Reshaping a minibinder against (R)-specific enoyl-CoA hydratase

The starting design was a 63-residue minibinder that laid its fourth strand alongside a strand of the target, (R)-specific enoyl-CoA hydratase. Its first strand and a loop rested against nearby helices and loops. All structures and binding outcomes described here were computed rather than measured.

Target sequence: MIPEEGEIRSYERTFTEEDIERFAELSGDSGRQHVERDAEGRLMAQGLLTATLPTKIGGEMNYIARTLDFEFLQPVYAGETITCETEMTRVSEESERTLLASEFVCTNEDGTEVLRGESDGLIPK

Starting binder sequence: MRVGDWRLIKMRFVELDGEPYSELTFRRGDEEQIVYANDQPGSRNKLTETDDGEVTAENEKLN

Folding the sequences together gives this model.
């Protein structure tokens, strides 16, 4: 289903220690902060793991990005629930595709932005 | 993850000049291109399929 201009879609996920460990195996990113707890007992998620939230929203629309511009703003730790909201800032219909620009923000339970960015691309018809 | 016709098929953690990066391998048909992203807090990454059909990445620190 093609989104309307101004539409916001959201998705949230709670990242577990198991998610972080599995992503380290999948991605090869086993940096110390992702496999050992810090002094406060926390395990840090990879930034690219958090980036799967806006990517999932795009994938559900069969969206193909031409540009992905994202900023990793704050750490995300195991046990946190992160909510991503993606706003469709421009939707333009063409004969064989729909052009789409979007902005997204991921926030933790305290309302802190942990990831944000924007993308432009297309949805094939 | 897909940028234009390029599909992300592999990620690998590397260190370049003392900085951590994810080495991202993108494939289009039988072609592969490698770009680098820094996903540490305080970093920005812009991935683009250029007009020439290549995938590129720009990295910068936010402060």
């Amino acid at each position: 289903m093609i989104p309307e201009e101004g539409e916001i879609r959201s998705y949230e996920r709670t990242f577990t220690e198991e998610d972080i460990e599995r992503f380290a195996e999948l991605s090869g990113d086993s940096g110390r902060q992702h496999v050992e707890r810090d002094a406060e007992g926390r395990l840090m998620a990879q930034g690219l793991l958090t980036a799967t939230l806006p990517t999932k929203i795009g994938g559900e629309m069969n969206y193909i990005a031409r540009t992905l511009d994202f900023e990793f703003l704050q750490p995300v730790y195991a046990g946190e629930t992160i909510t991503c909201e993606t706003e469709m800032t421009r939707v333009s219909e063409e004969s064989e595709r729909t052009l789409l620009a979007s902005e997204f923000v991921c926030t933790n339970e305290d309302g802190t932005e942990v990831l944000r960015g924007e993308s432009d691309g297309l949805i094939p018809k | 993850m897909r940028v234009g016709d390029w599909r992300l098929i592999k990620m690998r953690f590397v260190e370049l000049d003392g900085e951590p990066y994810s080495e991202l391998t993108f494939r289009r048909g039988d072609e592969e291109q490698i770009v680098y992203a820094n996903d540490q807090p305080g970093s920005r990454n812009k991935l683009t399929e250029t007009d020439d059909g290549e995938v590129t990445a720009e990295n910068e620190k936010l402060n």

Backbone hydrogen bonds joined the binder's G42, S43, N45, L47 and E49 to the target strand running from R66 to F72. Elsewhere, binder M11 leaned on a target helix, and binder D39 sat against target G47 and L48. This design served as the current lead when the rounds began.

Round 1 made the change K46H in the binder's fourth strand, where lysine lay against target T67 and D69. It was predicted to impair binding severely. No reliable pose emerged. Histidine is shorter and mostly uncharged, so it may have been a poor partner for the acidic D69.

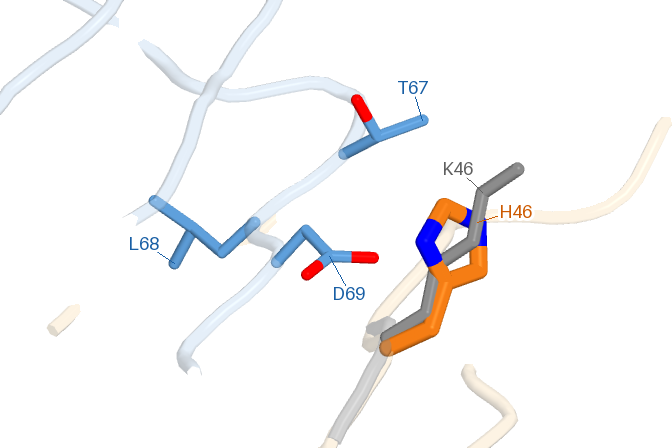
K46H, with the old side chain in gray, the new one in orange and target T67, L68 and D69 in blue. The close-ups each come from a single predicted structure, whose polar contacts are dashed; the text follows the consensus of the predictions, so the two can differ.

Round 2 combined F13S and D39E. Binder F13 had touched target D29, while binder D39, close to that same negative charge, hydrogen-bonded to the backbone of target G47 and L48. The pair was predicted to impair binding. Serine formed a hydrogen bond to D29 and glutamate kept the backbone bonds, but binder Q40 lost its bond to target Q33. Either the missing ring or the longer acid could have been responsible.

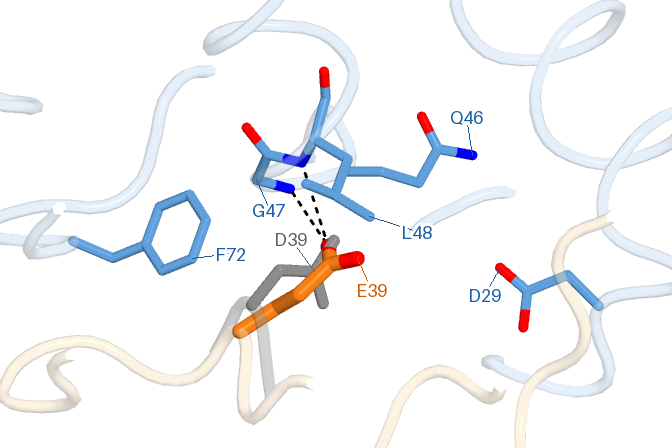
D39E among target D29, Q46, G47, L48 and F72.

Round 3 paired M11T with G42N. The binder's methionine had rested on target F23 and S27, and its glycine shared a backbone bond with target F72. Together the changes impaired predicted binding. Asparagine preserved that bond, while threonine hydrogen-bonded to S27 and touched target L48 but no longer reached F23. Losing that hydrophobic contact may have mattered, though neither change was tested alone.

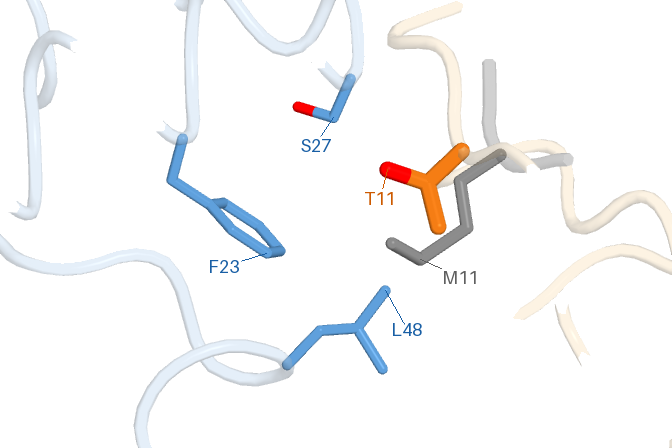
M11T beside target F23, S27 and L48.

Round 4 tried K46R, at the lysine facing target T67 and D69, with L62S, at a binder loop leucine touching target E71. Predicted binding was greatly impaired. The binder could not be placed with confidence, leaving no contacts to interpret. Arginine preserves the positive charge, so shrinking the leucine to a polar serine was the larger chemical departure.

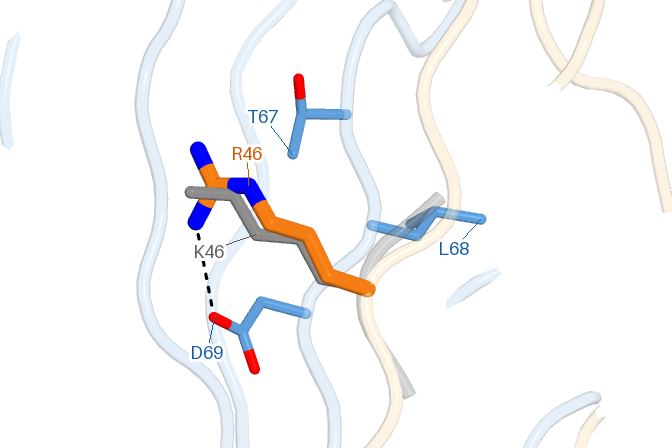
K46R next to target T67, L68 and D69.

Round 5 introduced R44I in the binder's fourth strand, where arginine formed a salt bridge with target D69 and lay against E71. This was predicted to impair binding sharply, and the pose became uncertain. Isoleucine generally suits strands, but it offers no charge to these acidic neighbours, which probably explained the loss.

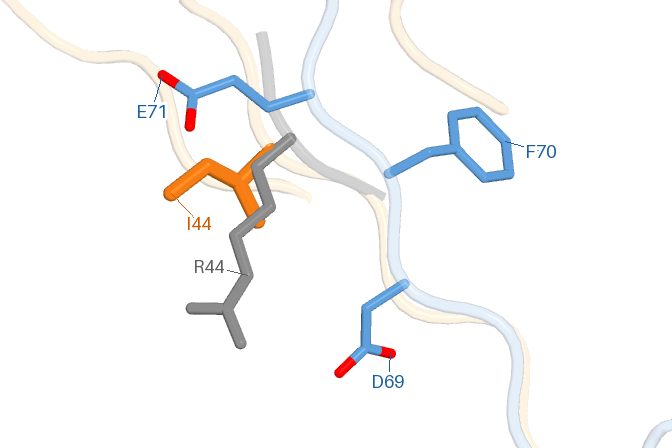
R44I opposite target D69, F70 and E71.

Round 6 brought together N38E and L47K. Binder N38, in a loop, only grazed target F72, while binder L47 paired through its backbone with target L68. The prediction was for badly impaired binding, with no dependable pose. Either new charge might have been unwelcome near these hydrophobic residues.

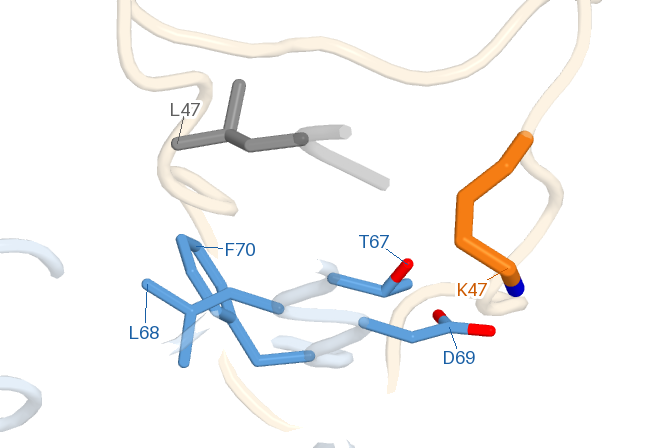
L47K laid onto the earlier design's pose, with target T67, L68, D69 and F70.

Round 7 used N38T with L47K, revisiting the binder positions near target F72 and L68. This too was predicted to impair binding greatly, and again the placement was unresolved. The shared lysine was a natural suspect, but both variants had also given up N38.

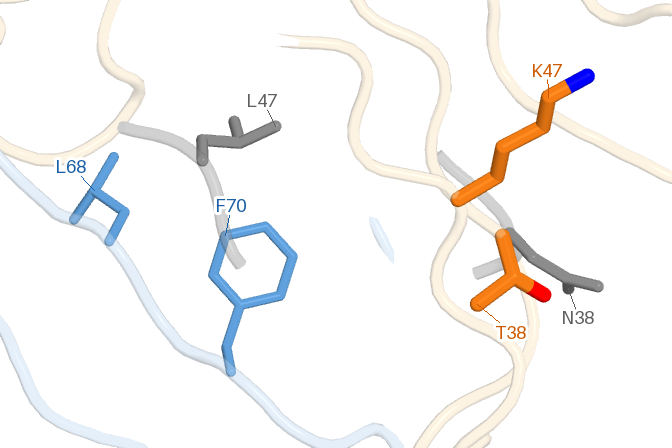
L47K and N38T laid onto the earlier design's pose, with target L68 and F70.

Round 8 coupled V3I with K46R. The binder's loop valine had made only glancing contact with target A65, R66 and L68, and its lysine lay on T67 and D69. The combination was predicted to improve binding and became the current lead. Isoleucine settled against R66 and L68, while arginine added a salt bridge to D69. Either could have helped, and the result cast suspicion on L62S in round 4.

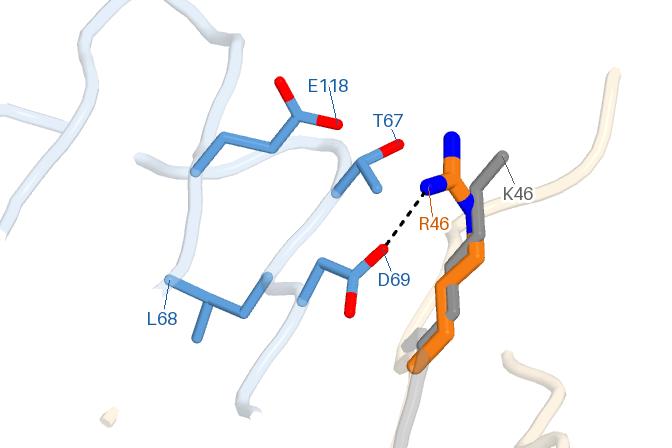
K46R with target T67, L68, D69 and E118.

Round 9 tested T48V, at a binder strand position on the fringe of target R66 and T67. Predicted binding was essentially unchanged, and the change was not kept. Valine stayed just as peripheral, suggesting that the threonine hydroxyl contributed little.

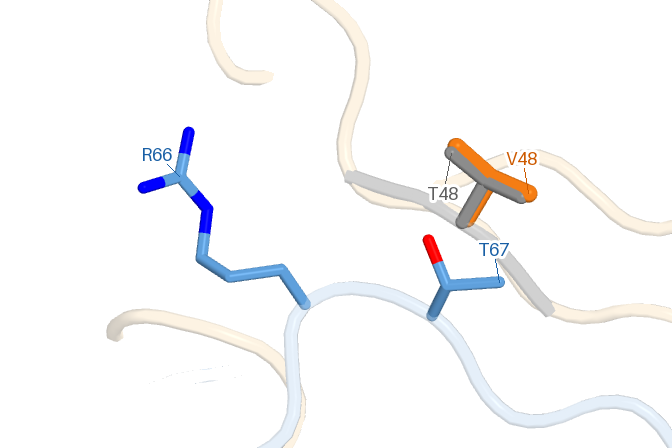
T48V near target R66 and T67.

Round 10 made R46E, replacing the binder arginine that bridged to target D69. The change was predicted to impair binding heavily. Glutamate still touched target T67 and D69, but now set one negative charge beside another. Together with the histidine result, this suggested that the position needed a positive side chain.

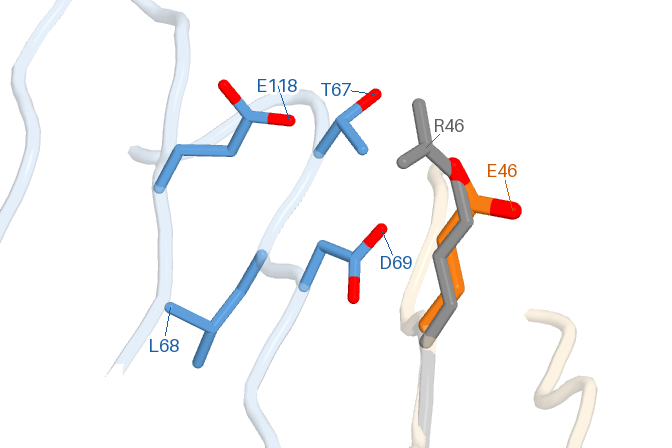
R46E alongside target T67, L68, D69 and E118.

Round 11 combined I3V with R12E. Binder I3 had rested on target R66 and L68, and R12, in the binder's first strand, shared a backbone bond with target S27. Predicted binding improved, making this the current lead. The restored valine and the new glutamate only brushed the target, so the contacts did not explain the gain. Evidently isoleucine was dispensable in this combination.

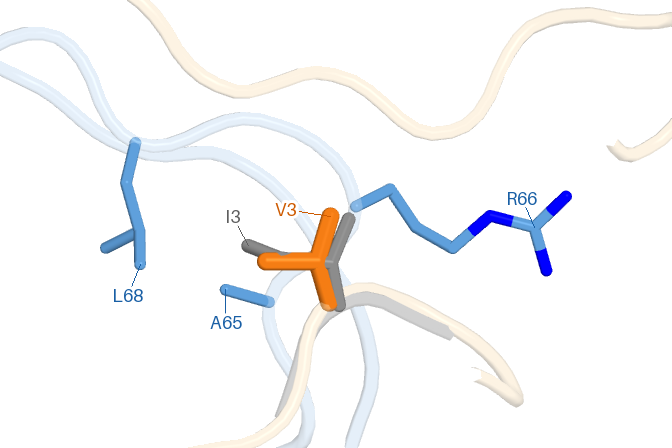
I3V near target A65, R66 and L68.

Round 12 placed S43M and L47H in the binder's fourth strand, at residues whose backbones bonded to target F72 and L68, respectively. They were predicted to impair binding severely. Both backbone pairings survived, leaving the cause unclear, although this was another poor result for a variant lacking L47.

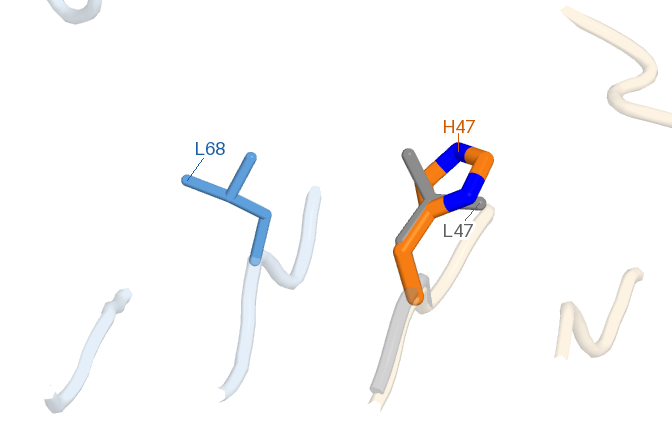
L47H beside target L68.

Round 13 tried M11Y, where the binder's methionine now touched target F23, S27 and L48. Predicted binding held about level, and methionine stayed. Tyrosine kept F23 and L48 while trading S27 for target Q46, so this patch appeared to accept another large, mostly hydrophobic side chain.

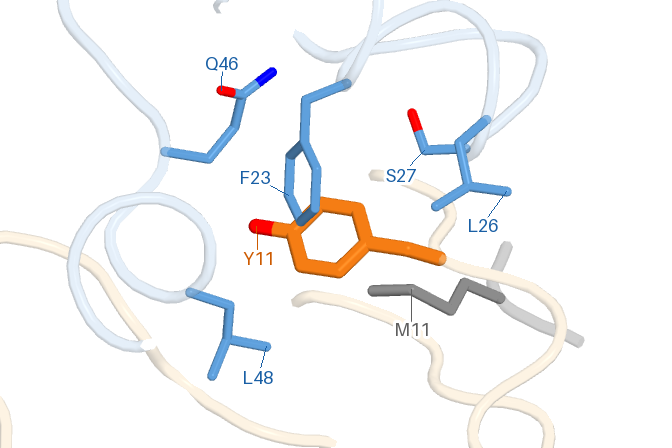
M11Y among target F23, L26, S27, Q46 and L48.

Round 14 made N38V alone, at the binder loop residue that skimmed target F72. It greatly impaired predicted binding. Valine was equally distant from the target, and other binder residues even gained contacts, so the interface offered no clear explanation. Asparagine can adopt backbone shapes that valine disfavors and may have supported the loop. Rounds 6 and 7 therefore could not be blamed on L47K alone.

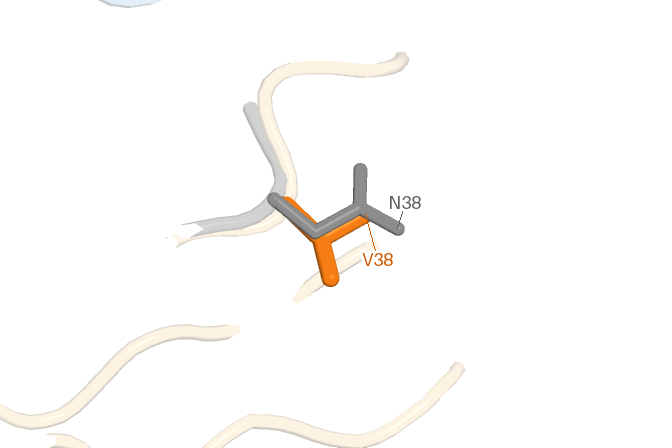
N38V, with no target residue close enough to be drawn.

Round 15 joined M1I to M11Y. Binder M1 had lain on target L68, and binder M11 on target F23, S27 and L48. The pair was predicted to impair binding. Isoleucine left L68 for target L48 and T55, while tyrosine retained the methionine's partners. Since M11Y alone had been neutral, M1I was the likelier cause, perhaps through the lost L68 contact.

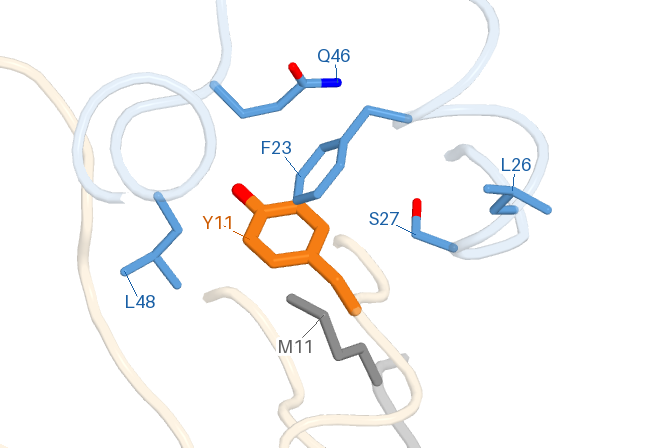
M11Y with target F23, L26, S27, Q46 and L48.

Round 16 combined D39V and L62N. The binder's aspartate had bonded to the backbone of target G47 and L48 and touched F72, while its leucine lay against target E71. Predicted binding was strongly impaired, and no trustworthy pose was found. As in round 4, a polar residue had replaced L62, but its effect could not be separated from the accompanying change.

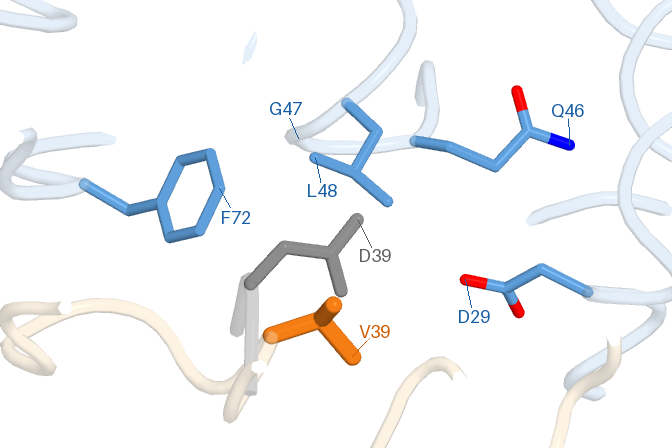
D39V near target D29, Q46, G47, L48 and F72.

Round 17 introduced N45L in the binder's fourth strand, where asparagine shared a backbone bond with target F70. This was predicted to improve binding, and the variant became the current lead. Leucine kept the bond and pressed against target F72, while binder P41 gained contact with target M44. A hydrophobic side chain probably suited this aromatic face of the target strand better than a polar amide.

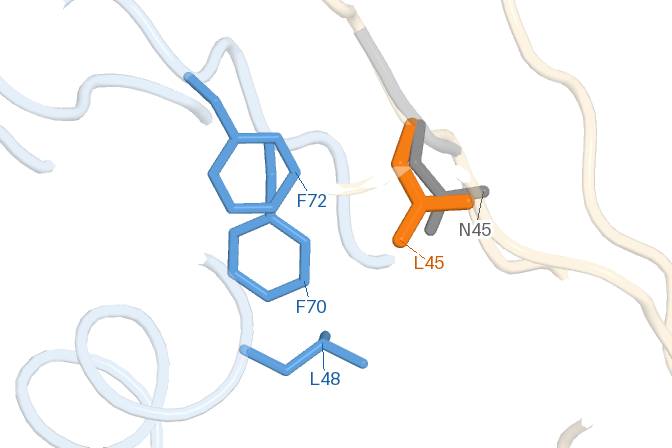
N45L beside target L48, F70 and F72.

Round 18 tested D39I, at the binder aspartate bonded to the backbone of target G47 and L48. Predicted binding remained about the same, so aspartate was retained. Isoleucine lost those hydrogen bonds but still fitted against target G47, L48 and F72, perhaps compensating through hydrophobic contact. That pointed toward L62N in round 16, although both the substitution and the lead differed.

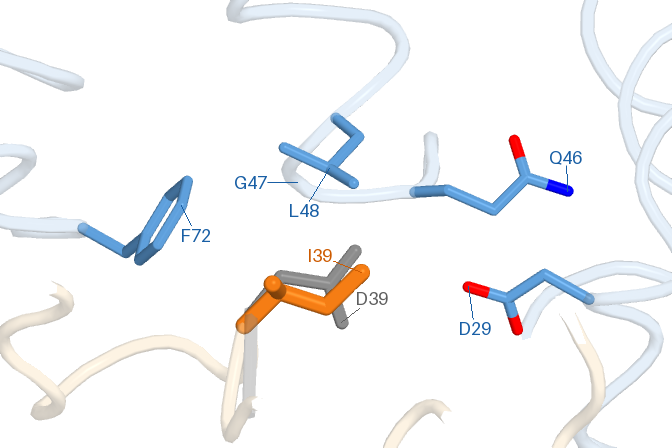
D39I surrounded by target D29, Q46, G47, L48 and F72.

Round 19 paired P41A with L47P. Binder P41 had touched target M44, Q74 and P75, and binder L47 bonded to the backbone of target L68. The changes were predicted to impair binding greatly. Alanine lost M44, while the new proline kept a backbone bond and contacted target L68 and F70. Proline lacks an amide hydrogen and may have strained the strand, but neither change was isolated.

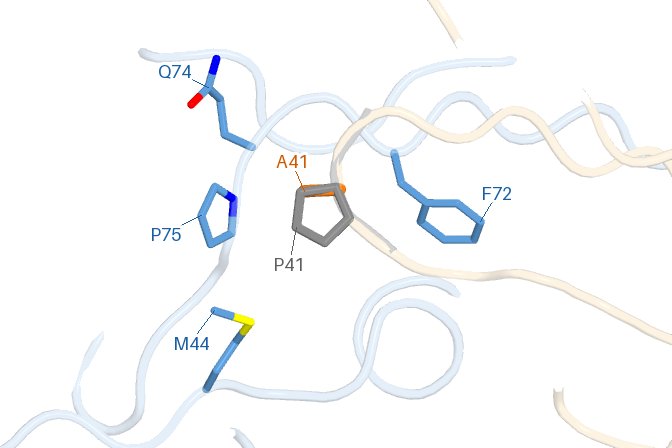
P41A with target M44, F72, Q74 and P75.

The best design overall came from round 17 and carried R12E, N45L and K46R. Its predicted binding was greatly improved over the start, and its interface was modelled with confidence.

Final binder sequence: MRVGDWRLIKMEFVELDGEPYSELTFRRGDEEQIVYANDQPGSRLRLTETDDGEVTAENEKLN

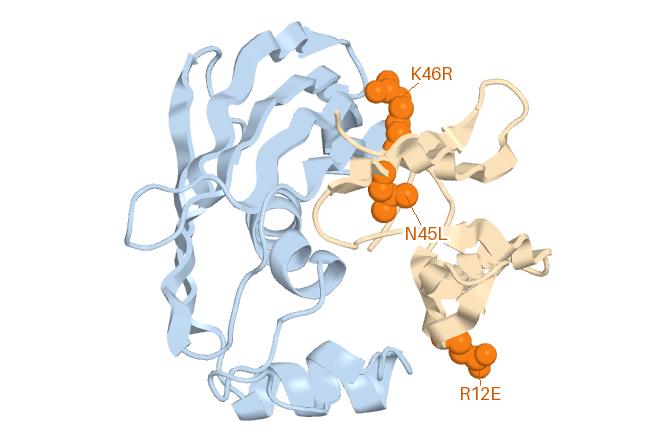
The whole final complex, with the target in pale blue, the binder in pale orange and side chains that differ from the start as orange spheres.

For this target, the predictions favored a binder strand paired backbone to backbone with target R66 through F72, with side chains matched to each face. On the acidic face, that meant positive residues at binder positions 44 and 46, within reach of target D69. On the aromatic face, it meant leucine at binder position 45, against target F72. Binder position 11 accepted methionine or tyrosine against target F23, and position 39 accepted aspartate or isoleucine. Binder E12 arrived in an improved pair, with no clear role of its own.

The predictions argued against removing the positive charge at binder position 44 or 46, and against replacing N38 with valine despite its slight contact. More tentatively, because the evidence came from paired changes, they favored keeping the binder's M1, L47 and L62, and avoiding polar replacements for those leucines or proline within the pairing strand.